# Shaping an antibody interface against a YlxR domain-containing protein

A loop glutamate, with an aspartate beside it, puts a patch of negative charge on the YlxR domain-containing protein from Nocardiaceae. The site examined here also takes in an arginine-bearing loop, strand residues and one face of a helix. The binder is an antibody Fv. All structures and binding effects below are computed, so read them as predictions rather than measurements.

Target: MAAVEWTQAQHEPPVSTRSVRVEVPPSGPVRTCVGCRKRELAADLLRVVAHSSDEGGVAIVPDPRHRLPGRGAWLHPVQACLSTAERRRAFGRALRVSGKLDISALEHYIENRHEHS

Starting design: VH: EVQLVQSGAEVKKPGSSVKVSCKASGGSFINGGYSWVRQAPGQGLEWMGGIIPLLEITNYAQKFQGRVTITADESTSTAYMELSSLRSEDTAVYYCARSNSFSSFTILSWGQGTLVTVSS VL: NFMLTQPHSVSESPGKTVTISCTRSSGSIRDKDVYWYQQRPGSAPTTVIYRGSNRPSGVPDRFSGSIDSSSNSASLTISGLKTEDEADYYCQSFDRKRLVVVFGGGTKLTVL

Predicted complex (target, then binder):
Amino acid sequence: MAAVEWTQAQHEPPVSTRSVRVEVPPSGPVRTCVGCRKRELAADLLRVVAHSSDEGGVAIVPDPRHRLPGRGAWLHPVQACLSTAERRRAFGRALRVSGKLDISALEHYIENRHEHS
Amino acid sequence: EVQLVQSGAEVKKPGSSVKVSCKASGGSFINGGYSWVRQAPGQGLEWMGGIIPLLEITNYAQKFQGRVTITADESTSTAYMELSSLRSEDTAVYYCARSNSFSSFTILSWGQGTLVTVSS
Amino acid sequence: NFMLTQPHSVSESPGKTVTISCTRSSGSIRDKDVYWYQQRPGSAPTTVIYRGSNRPSGVPDRFSGSIDSSSNSASLTISGLKTEDEADYYCQSFDRKRLVVVFGGGTKLTVL
């Protein structure tokens, strides 16, 4: 009964529950990319958060180390998903912030990461 | 209150590299942005680039793109700037500077400066 | 990118008031992006104004900053001039779109 995601049809025989050493599938929470709206493991997405600036504006910043407090949103770290999320105003909705959002730090992070990968 | 202490003066030959360190103390290293600014003798301030370690963001002024590398080491609370292919016109005092905001490179604190002399 | 233009030098007598201008060449100047630095000869710069008009701890209230949107400029005003105010002064702004810092060319203040 190794990994059930191996698409093995498990395990109809005796209905009594088995020992369930529960093999956890490749694990971690699943999140939705706010750009393309596809569901992915959170490990495959970039967490982003809203950060209030001293002048009262809101920046959307990358949180690659998962250290920033507050509500997060999740994004494929690629320009296509960033552009789609911006056009759809998805960051304000997902992070529950309003007004003009500064995405420049996030945009720079994605472009620089792409260059190094 | 964050204090910035830089490595000592250096004398370098043309074509070599220099790496200047900037140790932050008295506050949270990771919650700041760090800039490198140079000043040639008798000249103004020139921004070279900066790093925001918490966001994993690095950016460089176009003039220095390809010659400058800015890094940070959280375990030692130290930012670094390495300038390669040195020329005589790179003779300057190199300052590190810190922002309290991790969303910008705006500057509230300055290091003491590091004189780098490039001479043959 | 934009440029920040400052006068090359200004001078004024002790006890008087001087104003140093900083004009942005393109795009609107915004107070939240404007910083001023003082640099005495042989010393590192120190921040005297942040976000247009705020003073760090230890900076005298005779230093003030302002923005004039109609001329697209910032100003540093030093009242009650003292001989210790003789220094170079730099304005700085931040290009948030490109994540770059832009300095003005600097202004030498002479107190005669």

The prefixes H: and L: mark the antibody's heavy and light chains, and unprefixed residues belong to the target. Numbering is sequential along each chain.

## Design 1: H:I57V + L:K32Y

H:I57V + L:K32Y is a poorer predicted binder than the start. Originally, H:Ile57 in CDR-H2 rests against target Pro62, Ala105 and Tyr109, while L:Lys32 in CDR-L1 lies against Glu55. The variant cannot be placed reliably, so its contacts are unknown and neither substitution can be blamed alone.

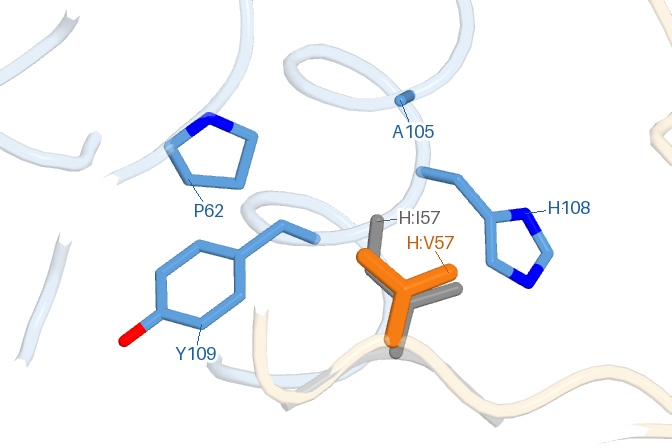
H:I57V near Pro62, Ala105, His108 and Tyr109, with the old side chain gray, the new one orange and target residues blue. Each close-up shows one of several predicted models, with close polar atoms joined by dashes; some don't hold up in repeat predictions, and the text doesn't count them.

## Design 2: L:K32G

L:K32G scores above the start and becomes the best design so far. The lysine's packing against target Glu55 gives way to a hydrogen bond from the glycine backbone, and H:Asn59 gains a hydrogen bond to His108. Lysine might seem the natural partner for an acid, but it forms no salt bridge here. Removing it may let the backbone approach more closely.

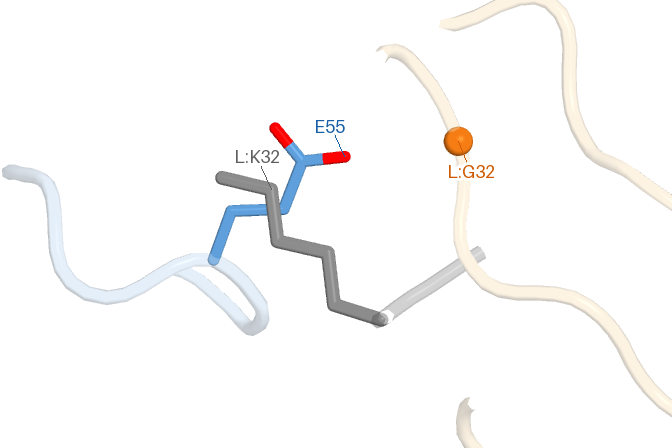
L:K32G beside target Glu55, with the old binder laid onto the new pose.

## Design 3: L:R96S

L:R96S brings a large predicted loss. In the best design so far, this CDR-L3 arginine forms a salt bridge with target Glu55. Serine offers only a backbone hydrogen bond to Ser104, which suggests that the position needs arginine's reach and positive charge.

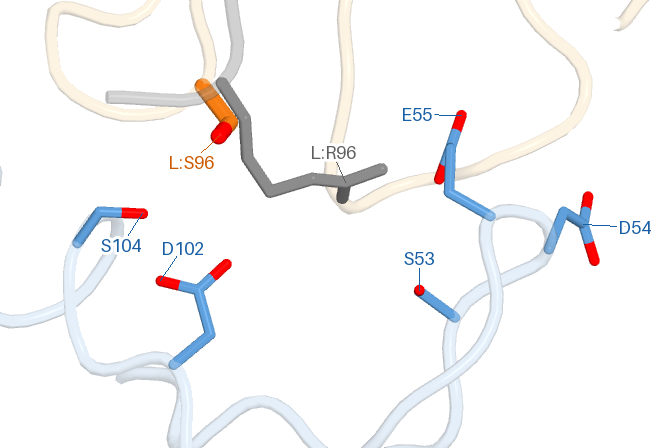
L:R96S with target Ser53, Asp54, Glu55, Asp102 and Ser104.

## Design 4: H:L54V

H:L54V scores about level with the best design so far and is not kept. The CDR-H2 leucine touches target Arg67 and Leu68, whereas the shorter valine reaches only Leu68. The pose shifts, adding a hydrogen bond from L:Tyr35 to Glu55 and breaking the salt bridge between framework H:Glu74 and Arg65. These changes may offset each other.

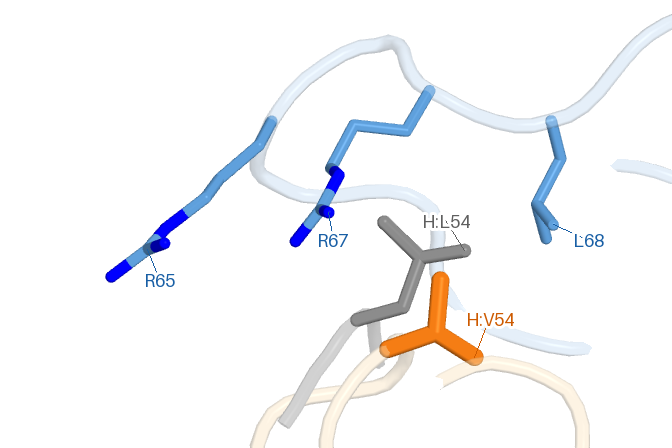
H:L54V near target Arg65, Arg67 and Leu68.

## Design 5: H:E56R + H:I57R

With H:E56R + H:I57R, the antibody is expected to be a far weaker binder. H:Glu56 normally lies against target Pro64 and forms a salt bridge with Arg65, while H:Ile57 covers a largely nonpolar patch. Charge repulsion and crowding are plausible causes, but the variant has no dependable pose to confirm either.

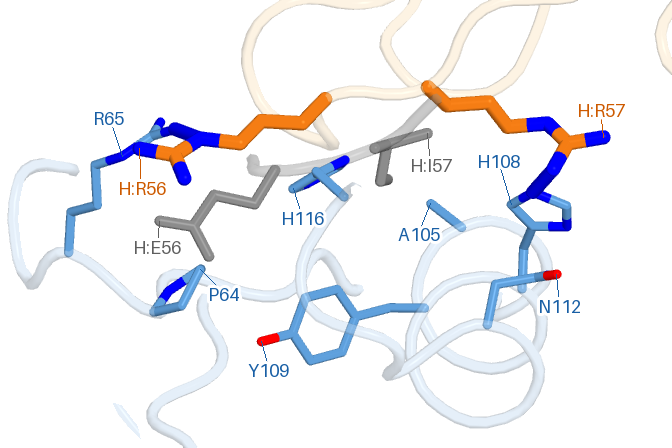
H:E56R + H:I57R with target residues including Pro64, Arg65, Ala105, His108 and Tyr109.

## Design 6: L:R30G

Predicted binding is essentially unchanged by L:R30G, so the arginine stays. This CDR-L1 side chain only grazes target Glu55, and glycine makes no lasting contact. A positive charge at the edge of the acidic loop apparently contributes little.

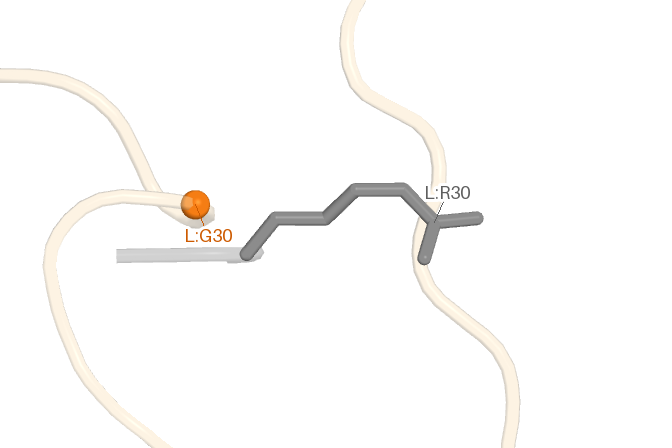
L:R30G, with no target residue close enough to be drawn.

## Design 7: H:T58P

H:T58P underperforms by a wide margin in silico. In the best design so far, this CDR-H2 threonine merely brushes target His108, too little contact to explain the result. The variant yields no trustworthy pose. Proline restricts the backbone and removes its amide hydrogen, so it may distort the segment carrying H:Ile57 and H:Asn59.

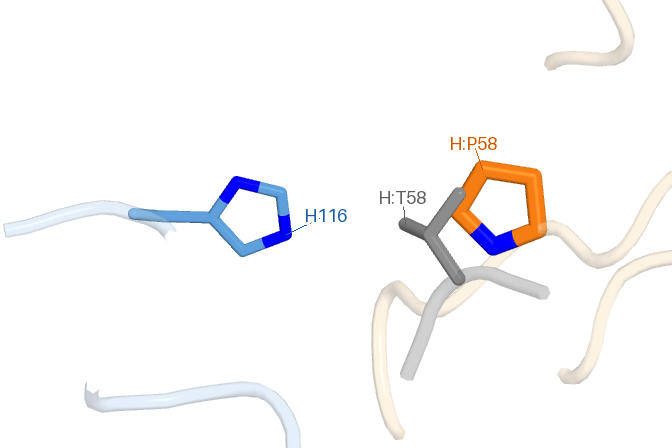
H:T58P with target His116.

## Design 8: H:E56Y + L:G32N

H:E56Y + L:G32N scores far below the best design so far. Tyrosine removes the charge that pairs with target Arg65, and asparagine adds a side chain where the glycine backbone bonds to Glu55. Either could be costly, but the substitutions come together and the resulting pose is too uncertain to interpret.

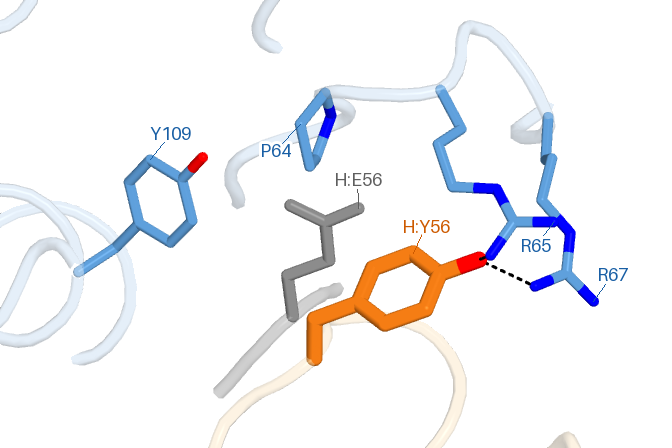
H:E56Y near target Pro64, Arg65, Arg67 and Tyr109.

## Design 9: H:T106N + L:D33G

H:T106N + L:D33G brings a large predicted gain, and both substitutions join L:K32G in the best design so far. In CDR-H3, H:Thr106 has no stable target contact, whereas asparagine hydrogen-bonds to Glu55. In CDR-L1, L:Asp33 holds a negative charge near Asp54 and Glu55, whereas glycine just skims Glu55. The new bond and the relief of repulsion may both help, though their shares cannot be separated.

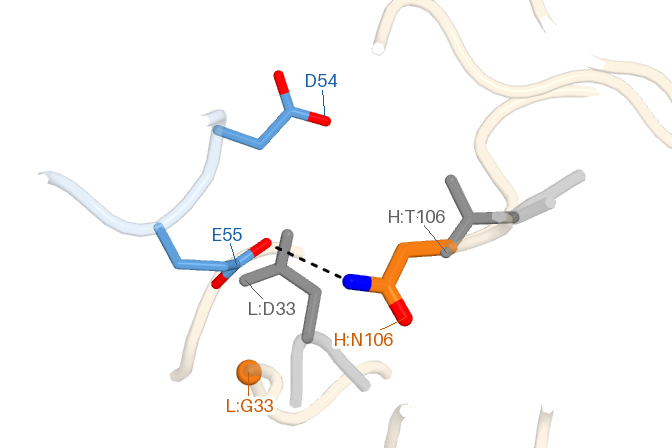
H:T106N + L:D33G beside target Asp54 and Glu55.

## Design 10: H:L55Y

H:L55Y makes a much poorer predicted binder. The CDR-H2 leucine sits against target Val61 and Pro62, and tyrosine keeps those contacts while adding Leu68. Elsewhere, hydrogen bonds form from the H:Thr58 backbone to His108 and from L:Arg96 to Ser53, while H:Asn59 loses its bond to His108. These contacts do not explain so large a loss. The bulkier, more polar ring may fit this nonpolar surface poorly.

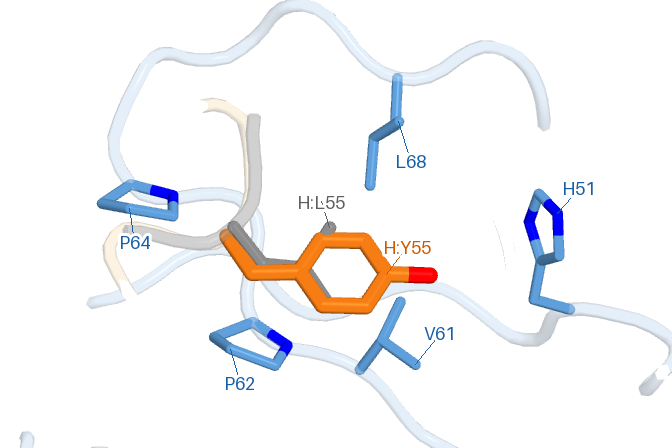
H:L55Y among target His51, Val61, Pro62, Pro64 and Leu68.

## Design 11: H:S101D

H:S101D outperforms the best design so far in silico and is carried forward. The CDR-H3 serine simply rests against target Asp54. Aspartate keeps that contact and hydrogen-bonds to His51, Ser53 and the Asp54 backbone, while L:Tyr35 settles against Glu55. These well-placed bonds appear to outweigh the repulsion from the nearby Asp54 side chain.

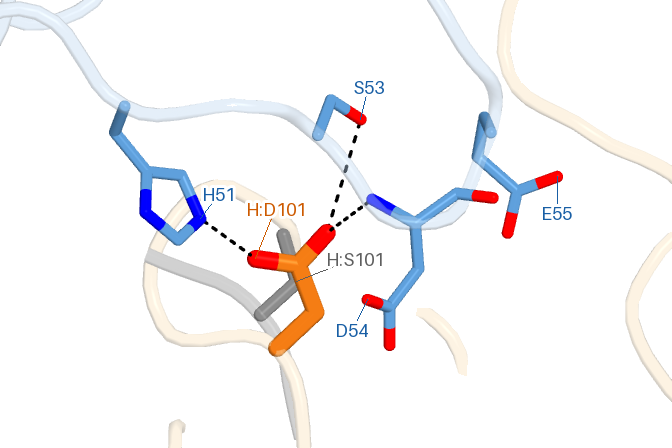
H:S101D with target His51, Ser53, Asp54 and Glu55.

## Design 12: H:L55Y + L:R51H

A large predicted loss follows from H:L55Y + L:R51H. Tyrosine extends beyond target Val61 and Pro62 to Leu68 and Ala105. In CDR-L2, histidine still lies against Asp54 and Glu55, with hydrogen bonds to both replacing arginine's bond to the Asp54 backbone. H:Ser103 gains contact with His51, but H:Leu54 leaves Leu68, and H:Asp101 loses its bonds to Ser53 and the Asp54 backbone. Design 10 suggests that tyrosine could account for the loss, leaving histidine's own effect unknown.

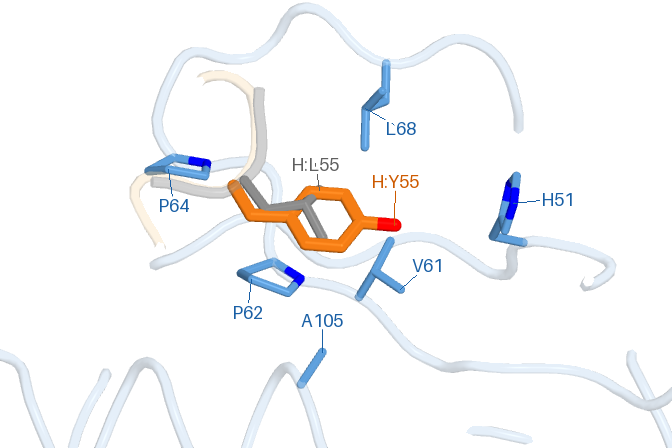
H:L55Y among target His51, Val61, Pro62, Pro64, Leu68 and Ala105.

## Design 13: H:F102T

H:F102T is expected to give a weaker binder. The CDR-H3 phenylalanine spans target His51 and Leu68, while threonine hardly reaches His51. The H:Pro53 backbone gains a hydrogen bond to Arg65, but H:Asp101 loses its bond to Ser53 and L:Tyr35 lets go of Glu55. The ring probably both fills space and steadies neighbouring contacts.

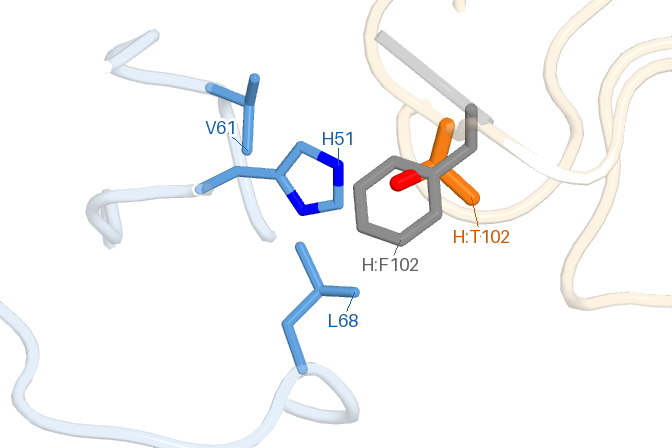
H:F102T near target His51, Val61 and Leu68.

## Design 14: L:K97Q

L:K97Q makes no clear difference in silico and is not retained. Lysine and glutamine alike make only glancing contact with target Ser104, so the charge at this CDR-L3 position seems unimportant.

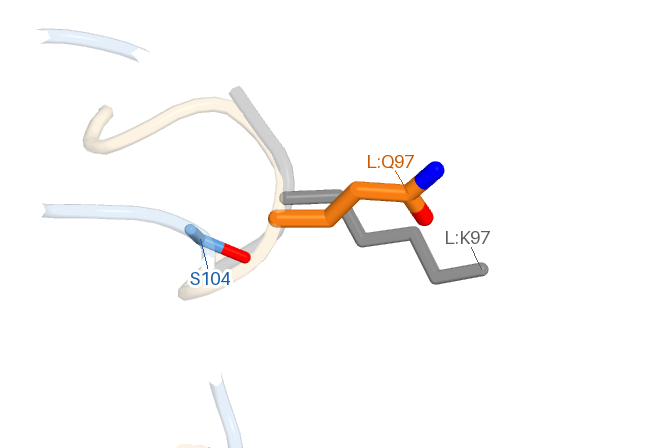
L:K97Q beside target Ser104.

## Design 15: H:D101K

H:D101K scores far below the best design so far. Lysine still touches target Asp54 but lacks aspartate's hydrogen bonds to His51, Ser53 and the Asp54 backbone. Glu55 also loses its bond to H:Asn106 and its contacts with L:Tyr35. Despite the acids nearby, this position seems to prefer a short hydrogen-bond acceptor to a long positive side chain.

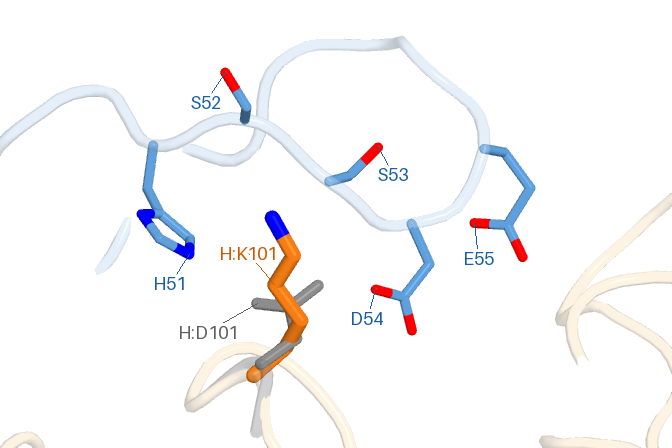
H:D101K with target His51, Ser52, Ser53, Asp54 and Glu55.

## What the predictions favor

Design 11 is the best overall. It carries H:S101D + H:T106N + L:K32G + L:D33G and is a far better predicted binder than the start, with a confidently modelled interface.

Final design: VH: EVQLVQSGAEVKKPGSSVKVSCKASGGSFINGGYSWVRQAPGQGLEWMGGIIPLLEITNYAQKFQGRVTITADESTSTAYMELSSLRSEDTAVYYCARSNDFSSFNILSWGQGTLVTVSS VL: NFMLTQPHSVSESPGKTVTISCTRSSGSIRDGGVYWYQQRPGSAPTTVIYRGSNRPSGVPDRFSGSIDSSSNSASLTISGLKTEDEADYYCQSFDRKRLVVVFGGGTKLTVL

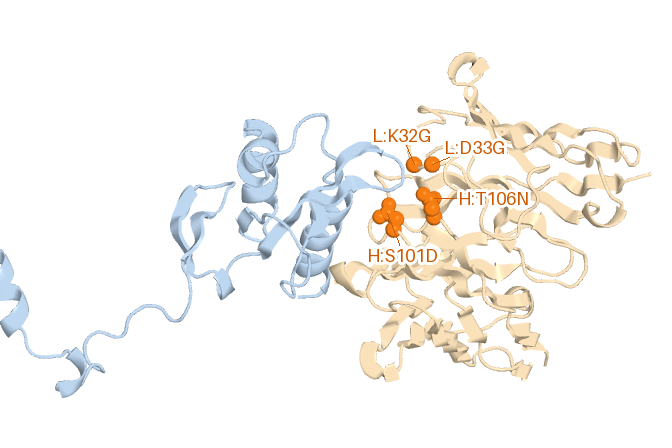
The final complex, with the target pale blue, the binder pale orange and side chains that differ from the start as orange spheres.

Around the target's acidic loop, the predictions favor well-placed hydrogen bonds. H:Asp101 engages His51, Ser53 and the Asp54 backbone, H:Asn106 and L:Tyr35 bond to Glu55, and L:Arg51 bonds to the Asp54 backbone. Glycines at L:32 and L:33 appear to leave room without adding repulsion. L:96 favors arginine, whose salt bridge is with Asp102 in the final model.

Across the rest of the site, the models favor aliphatic side chains at H:54, H:55 and H:57, and an aromatic ring at H:102 against His51 and Leu68. H:Asn59 and L:Leu99 rest on the helix at His108. The basic loop is met by acids, with H:Glu56 pairing with Arg65 and H:Glu74 with Arg65 and Arg67.

The predictions argue against tyrosine at H:55, proline at H:58, lysine at H:101, threonine at H:102 and serine at L:96. Replacing H:Glu56 or H:Ile57, or keeping an acid at L:33, also looks unfavorable, although that evidence comes only from paired substitutions.